# Side-chain changes in a nanobody against a Kineosporia DUF3224 protein

A tryptophan on a β-strand marks the binding site on the target, a DUF3224 domain-containing protein from Kineosporia. The starting nanobody gathers two of its binding loops, CDR1 and CDR3, around this ring, while CDR2 reaches nearby target loops. All structures and effects on binding described here are computed predictions, not laboratory measurements.

Target sequence: MTEIVADFQVTRWDAEPYAEQDTVMSQVVVEKTFTGAISGTSTARVLTAQAKTGQGYVASERFEGTIDGRSGTLVYQHGGIMDDGDGSTFGTIVPGSGTGDLADLRGTVSFWHDEKGATVTLKLS

Starting nanobody: QLQLVESGGGLVQAGGSMRLSCAASRNIVDFTMGWHRQAPGKQRELVAKIRARKTDYADSVKGRFTISRDNTKNTVYLQMNSLKVEDTAVYYCAADAFVDDGRYWGQGTQVTVSS

Predicted complex (target, then binder):
């Protein structure tokens, strides 16, 4: 299993709430720019939910650029649940979604942030 | 890029009140917004945070400070009452998103409480 880690920045965050009663639900367009072993841009359509004690999201994201020297496009879907500070995430390359040199890519996708910045990790299978 | 701009700091006498504002450059509904402070020679510490309908406060300010938000103005506030000399610090606005985003900081605003 090959592990690839790269930095990213969010370059667009356009949120539009569509339910605001007990749980606030939004649709969000997120754009990212990646640098390093993964270089390029992505656009995600995200659905978020903000409850009293927890939150969650799901995202469908299309990348275009270069991964470890291979160029093309790729789709991955990911999300997470946070329950009062205890959270988990998931993420998967949509099988068969790759184009160009990325056509055969399979694996998982995870996102992480700390005081140094935001990173993505691909674990290719 | 999310930009955060603090305002409302300054000089205030002990026992007084002050309200800080933090204007965000985009919609903040999906962010945990917070105020941190850093006194000279000390590490930056969380003062208050707000997400959706939940607020949390540091023990040292509980009962005296109130965090609130106005989603129509993309602004978060810190109302500080019964100020003490120990509250003197640079106050920073912070934003965190669970959706694989990083943490964003404002440039800070100085609050000085005189005895």

Numbering is sequential along each chain rather than by an antibody scheme, and the target tryptophan is W13. Each variant is made from, and compared with, the working design, meaning the best so far.

## 1. R26H and K54S

Binder R26 in CDR1 rests on target W13, and K54 in CDR2 forms a salt bridge with target D84. With both changed, predicted affinity increases, and the variant becomes the working design. H26 stays on the tryptophan, while S54 trades the salt bridge for a hydrogen bond to the target K52 backbone. That charge pair appears dispensable, though either change could account for the gain.

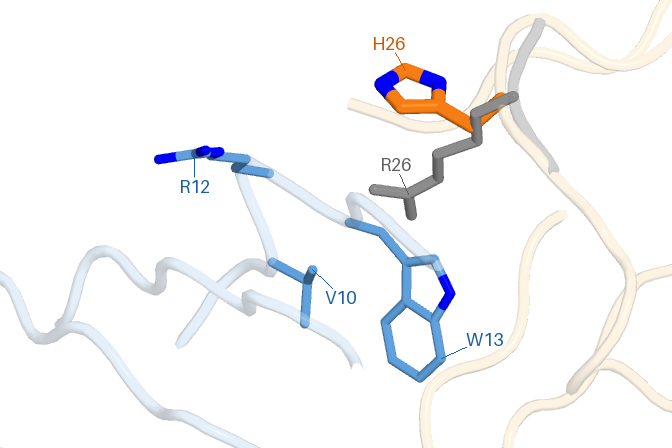
R26H beside target V10, R12 and W13, with the old side chain gray, the new one orange and target residues blue. Only one of the repeated predictions is pictured each time, with dashes for its possible hydrogen bonds; a bond that most other predictions lack is treated as absent in the text.

## 2. A97D, D100Y and R103L

In CDR3, A97 touches target W13, D100 pairs with target K32 near the like-charged E61, and R103 grazes target H113. The variant comes out behind in the prediction. D97 and L103 largely keep the old contacts, while Y100 spreads over target F8, W13 and F111 and hydrogen-bonds to E61. The added packing may not repay the lost salt bridge.

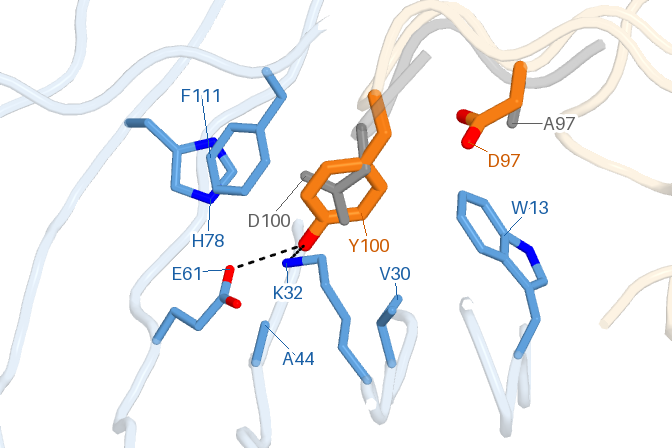
D100Y and A97D among target W13, K32, E61 and F111.

## 3. D30S, F98Y and D100N

D30 in CDR1 hydrogen-bonds to target S26 and T48, F98 in CDR3 lies in a patch around target Y57 and M82, and binder D100 holds the salt bridge. Predicted affinity decreases sharply. The nanobody has no reliable placement, so contacts cannot show whether the lost carboxylates or the added ring hydroxyl matter more.

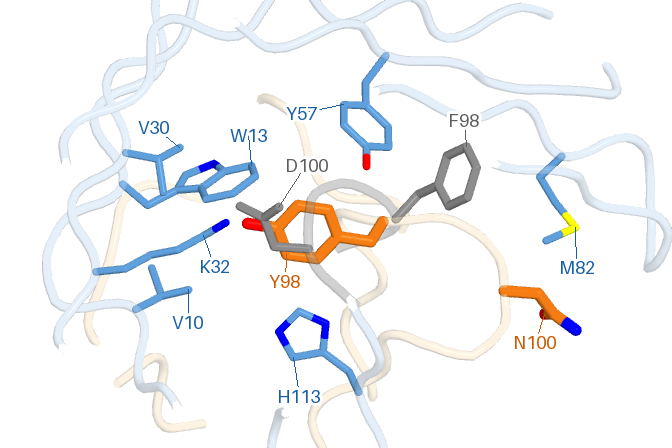
F98Y and D100N with target W13, K32, Y57 and M82.

## 4. F98H, D101S and Y104F

Within CDR3, F98 covers target Q55, Y57, G80, I81, M82 and T89, D101 meets target W112 and H113, and Y104 brushes target V10. This combination falls behind in the prediction. H98 retains only target Q55 and M82, S101 shifts to target V10, and F104 stays marginal. A smaller, polar ring probably suits the largely hydrophobic patch less well.

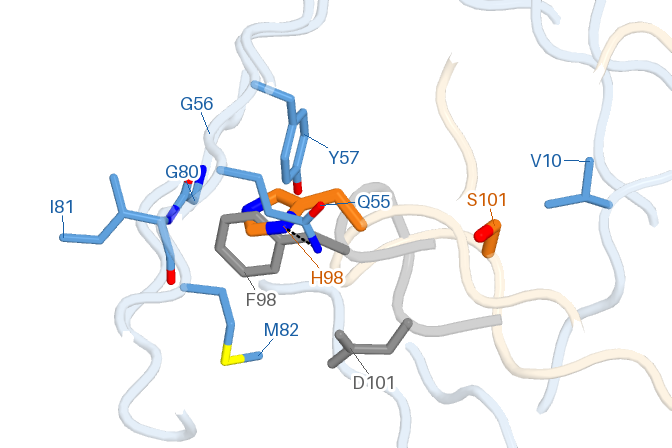
F98H and D101S with target V10, Q55, Y57 and M82.

## 5. D30W and G102E

Binder D30 bonds to the hydroxyls of target S26 and T48, and G102 in CDR3 skims target H113. The result is a large decrease in predicted affinity, with no dependable bound arrangement. Tryptophan cannot accept hydrogen bonds as aspartate does, and replacing glycine may strain the loop, but both explanations are conjecture.

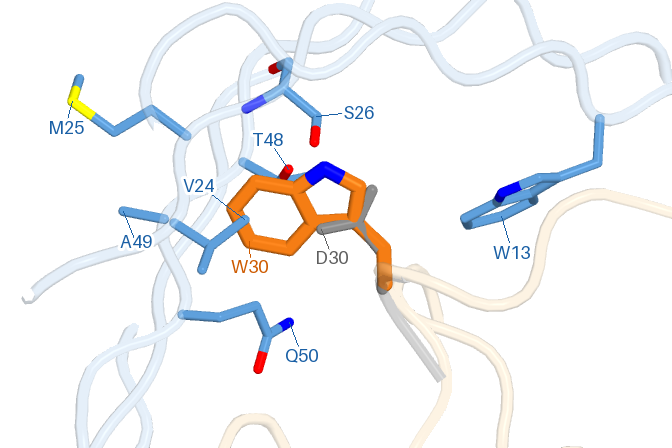
D30W, laid onto the earlier design's pose, near target S26, T48 and Q50.

## 6. N27I, D30Y and D101S

N27 in CDR1 lies against target A15, binder D30 engages target S26 and T48, and binder D101 touches target W112. The prediction puts this variant far behind and leaves its position uncertain. A bulky ring at binder position 30 is again a plausible cause, though it is not isolated.

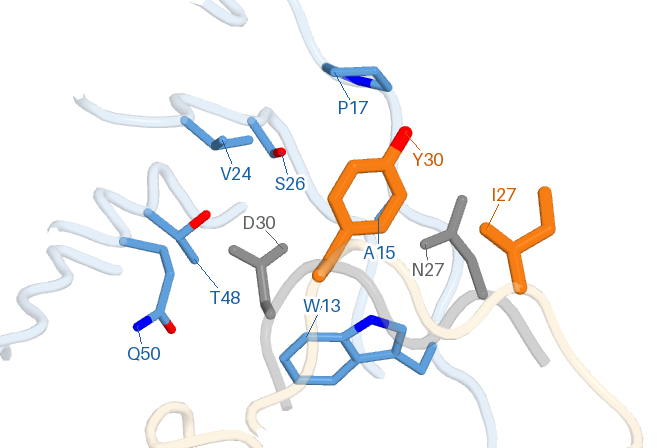
D30Y and N27I near target A15, S26 and T48.

## 7. D96G and Y104R

These residues flank CDR3, with D96 only just reaching target H113 and Y104 target V10. Predicted affinity decreases greatly, and no convincing complex forms. Such light contacts do not explain the loss; the original residues may instead support the shape of the loop.

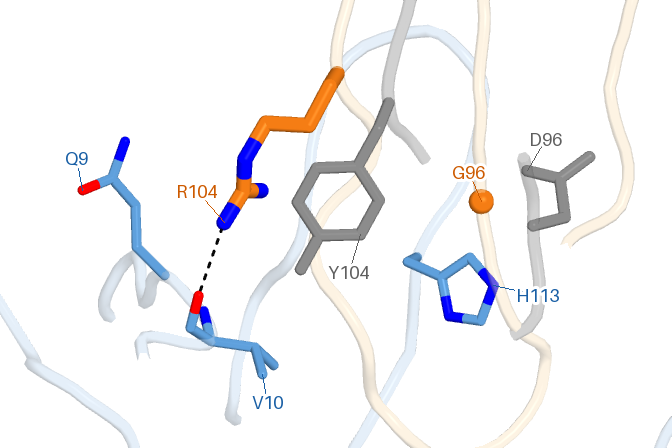
Y104R and D96G beside target Q9, V10 and H113.

## 8. D30E, S54D and V99A

Binder D30 bonds to target S26 and T48, binder S54 to the target K52 backbone, and V99 in CDR3 sits among target W13, V46 and Y57. The variant comes out far behind in the prediction. E30 preserves the hydrogen bonds, but D54 loses its bond and A99 no longer reaches target V46. Thinner packing may contribute, as may the loss of binder R51's bond to target Q50.

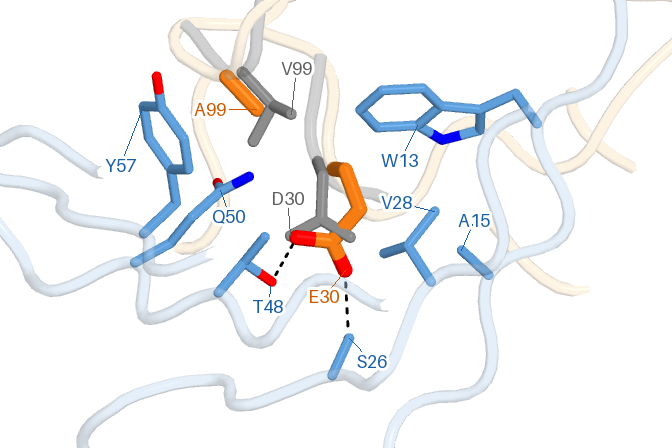
D30E and V99A with target W13, S26, T48 and Y57.

## 9. N27F, F31L and R51G

In CDR1, N27 touches target A15 and F31 target W13, while R51 in CDR2 bonds to target Q50 and the backbone beyond it. A steep decrease in predicted affinity follows. With no trustworthy placement to inspect, the loss of aromatic packing on the tryptophan is only one candidate reason.

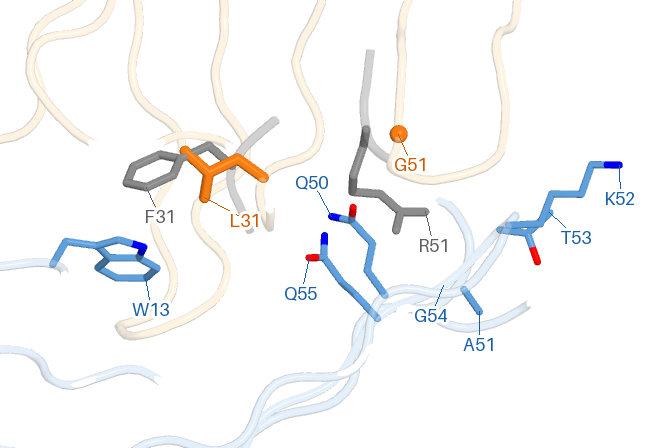
R51G and F31L near target W13, Q50, A51 and G54.

## 10. V29L, R51T and A97Y

V29 in CDR1 contacts target P17, binder R51 bonds around target Q50, and binder A97 meets target W13. Together the changes come out behind in the prediction. L29 and Y97 keep those partners, but T51 makes no lasting contact, and binder F98 withdraws from target G80, I81 and M82. That looser seating could underlie the decrease.

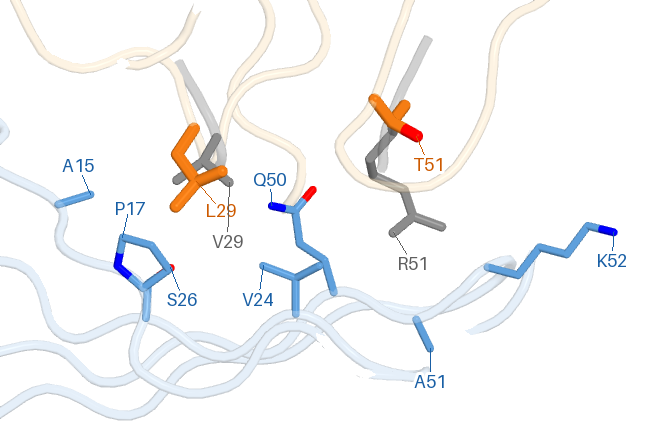
V29L and R51T with target P17, Q50, A51 and K52.

## 11. D30Y, T32Y and D100Q

Binder D30 and D100 hold the target's hydroxyl pair and K32, respectively, whereas T32 in CDR1 has no stable partner. Predicted affinity decreases markedly, and the binding mode is unresolved. Removing both carboxylates may be responsible, as in variant 3.

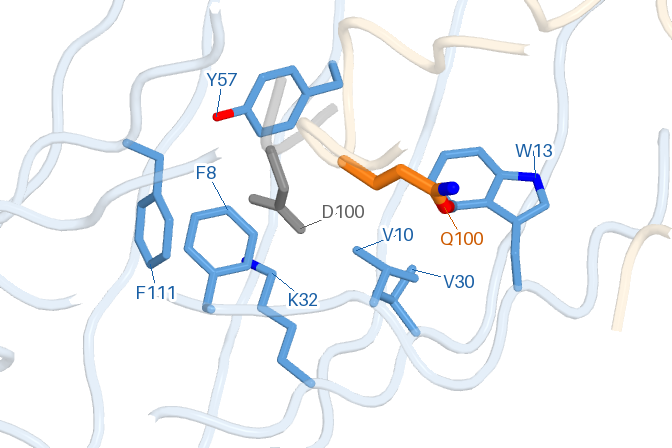
D100Q among target F8, K32, Y57 and F111.

## 12. V29I, R51S and R53Y

The working design is still variant 1. Its V29 touches target P17, its R51 bonds around target Q50, and its R53, in CDR2, bonds to the backbone of target Q21 and D22. The variant comes out ahead in the prediction, and all three changes are carried forward.

I29 adds target V24 and a backbone hydrogen bond to target Q50. Y53 bonds to the target D22 backbone and leans on target A51 and K52, while S51 has no steady partner. The added packing plausibly outweighs the arginines' lost hydrogen bonds.

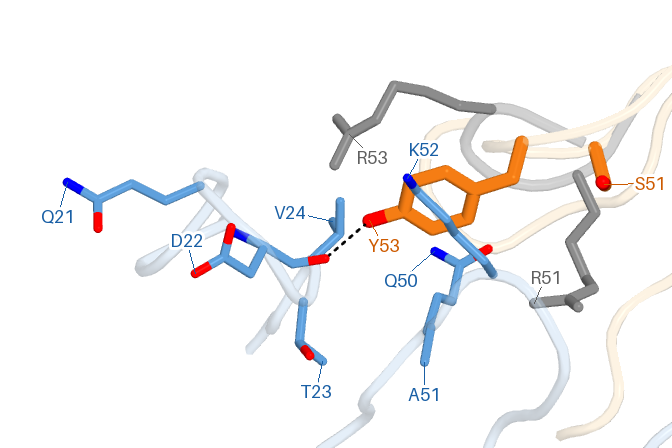
R53Y and R51S beside target D22, Q50, A51 and K52.

## 13. H26R, D101W and G102L

Binder H26 rests on target W13, binder D101 meets target W112 and H113, and binder G102 lacks a consistent contact. Predicted affinity increases, making this the working design.

W101 lies across target M82, G87, T89 and W112, and L102 covers target F8, V10 and W13. The restored R26 bonds to the target T11 backbone. Burying more nonpolar surface under CDR3 is the likely benefit, although no change is tested alone.

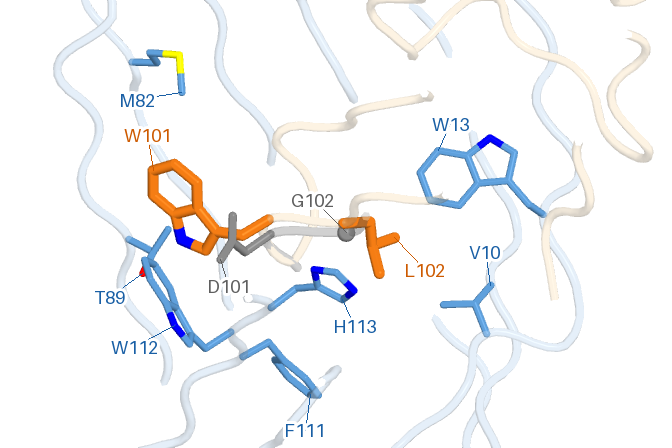
D101W and G102L with target V10, W13, M82, T89 and W112.

## 14. I29L, D30N and Y53D

Binder I29 contacts target P17, V24 and Q50, binder D30 the target hydroxyl pair, and binder Y53 the target loops around D22 and A51. In the prediction, the variant lands far behind. N30 keeps the hydrogen bonds, but L29 retains only target P17 and D53 disengages. Losing the ring and placing an acid near an acidic target loop may both cost.

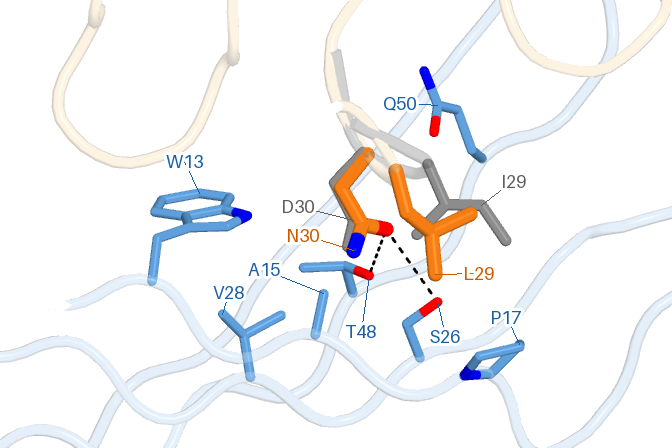
D30N and I29L near target P17, S26, T48 and Q50.

## 15. F31W, D100W and R103W

Binder F31 touches target W13, binder D100 pairs with target K32, and the backbone of binder R103 bonds to target H113. Predicted affinity decreases by a wide margin. The nanobody shifts: W31 stays on target W13, W100 lies on target W13, A15 and V28, and W103 reaches target D114 and E115. The added bulk seems to displace the binder, which also loses its salt bridge.

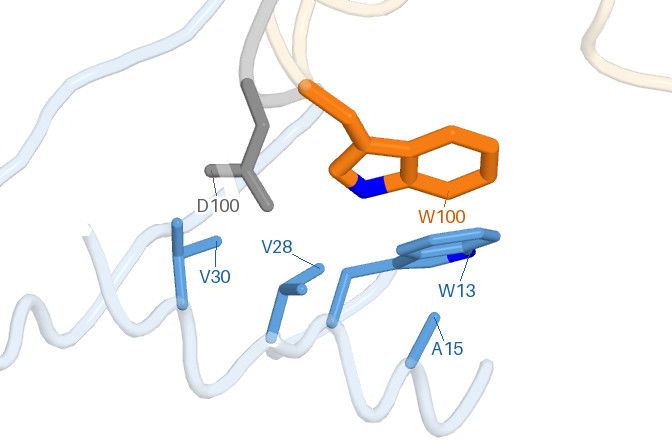
D100W with target W13, A15, V28 and V30, the old binder laid onto the new pose.

## 16. D30V, Y53R and V99I

Binder D30 bonds to target S26 and T48, binder Y53 spans the target loops, and binder V99 touches target W13 and Y57. This variant comes out behind in the prediction. R53 still engages the loops and I99 adds target V46 and T48, but V30 cannot bond to the hydroxyls, and binder I29 loses its contacts. The CDR1 losses probably dominate.

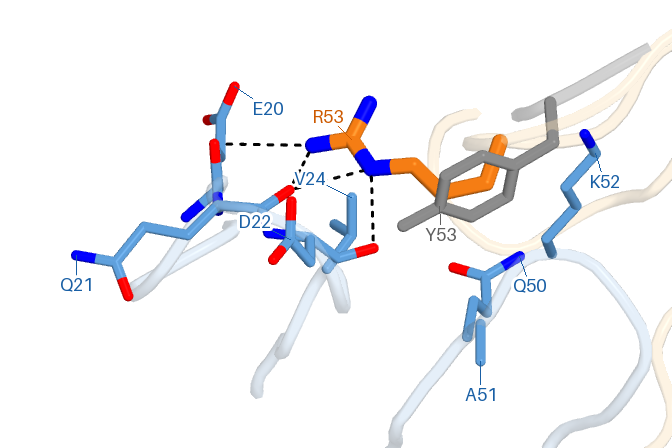
Y53R beside target E20, Q21, D22, A51 and K52.

## 17. D100E and L102F

Binder D100 pairs with target K32, and binder L102 covers target F8, V10 and W13. Both changes are conservative, yet predicted affinity decreases sharply. E100 keeps the salt bridge but approaches target E61, while F102 leaves target F8 and V10 for H113. Charge repulsion and a poorer fit may both contribute.

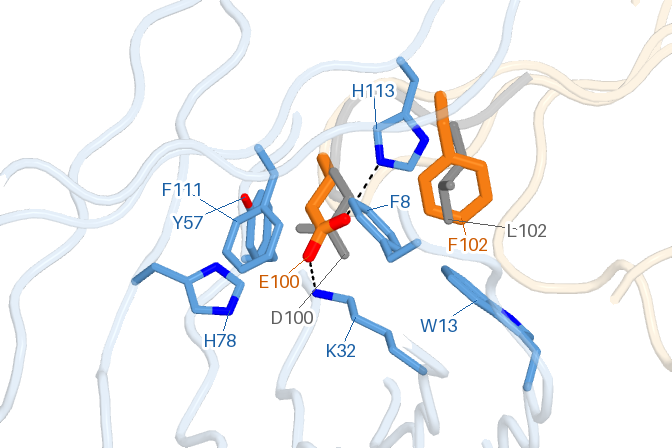
D100E and L102F among target F8, W13, K32 and H113.

## 18. A97H and V99Y

Binder A97 grazes target W13, and binder V99 sits against target W13 and Y57. Enlarging both decreases predicted affinity. H97 contacts target W13 and T48, and Y99 reaches far enough to hydrogen-bond with target K32 and E61. However, binder N27 and I29 lose contacts, suggesting that extra bulk here unseats CDR1.

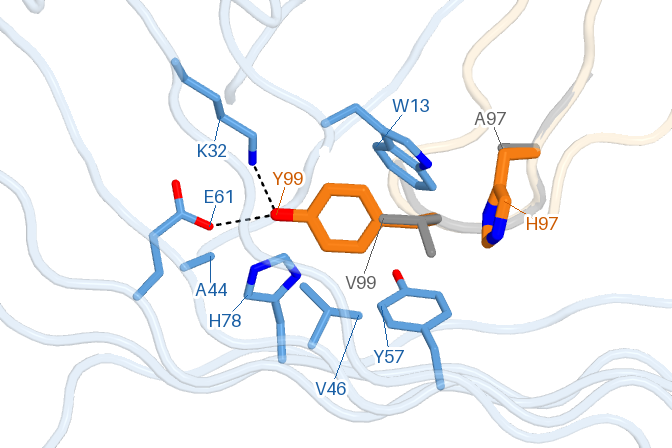
V99Y and A97H with target W13, K32, Y57 and E61.

## What the target asks of a binder

The best design overall is variant 13, which comes out far ahead of the start in the prediction and has a confidently modelled interface. It carries V29I, R51S, R53Y, K54S, D101W and G102L.

Final nanobody: QLQLVESGGGLVQAGGSMRLSCAASRNIIDFTMGWHRQAPGKQRELVAKISAYSTDYADSVKGRFTISRDNTKNTVYLQMNSLKVEDTAVYYCAADAFVDWLRYWGQGTQVTVSS

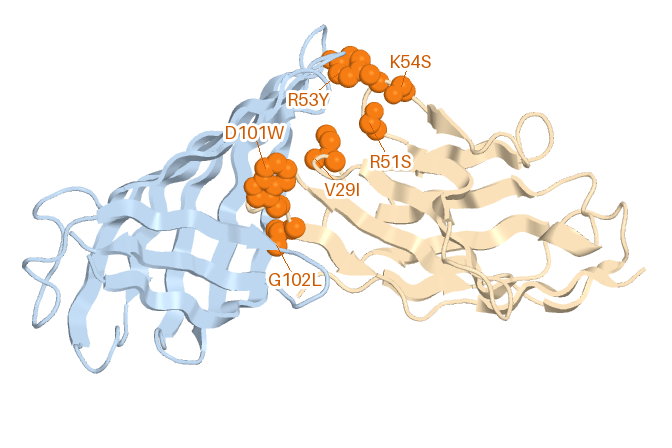
The final complex, with the target pale blue, the binder pale orange and side chains that differ from the start as orange spheres.

The predictions favor a largely hydrophobic CDR3 across the target's strands: F98 on the patch around target Y57 and M82, a compact V99 beside target W13, W101 against target W112, and L102 over target F8 and V10. Elsewhere they favor binder F31 on the central tryptophan, a branched I29 against target P17 and V24, and Y53 both packing and hydrogen-bonding at the target loops.

Two short acidic side chains complete the interface, binder D30 at target S26 and T48 and binder D100 at target K32. Every variant replacing either comes out behind, although always alongside other changes, so these preferences remain inferences. The predictions disfavor aromatic rings at those two positions, a more polar ring at 98, extra bulk at 97 and 99, and changing the CDR3 flanks D96 and Y104 together. They tend to reward added packing when both aspartates, F98 and CDR1 stay seated.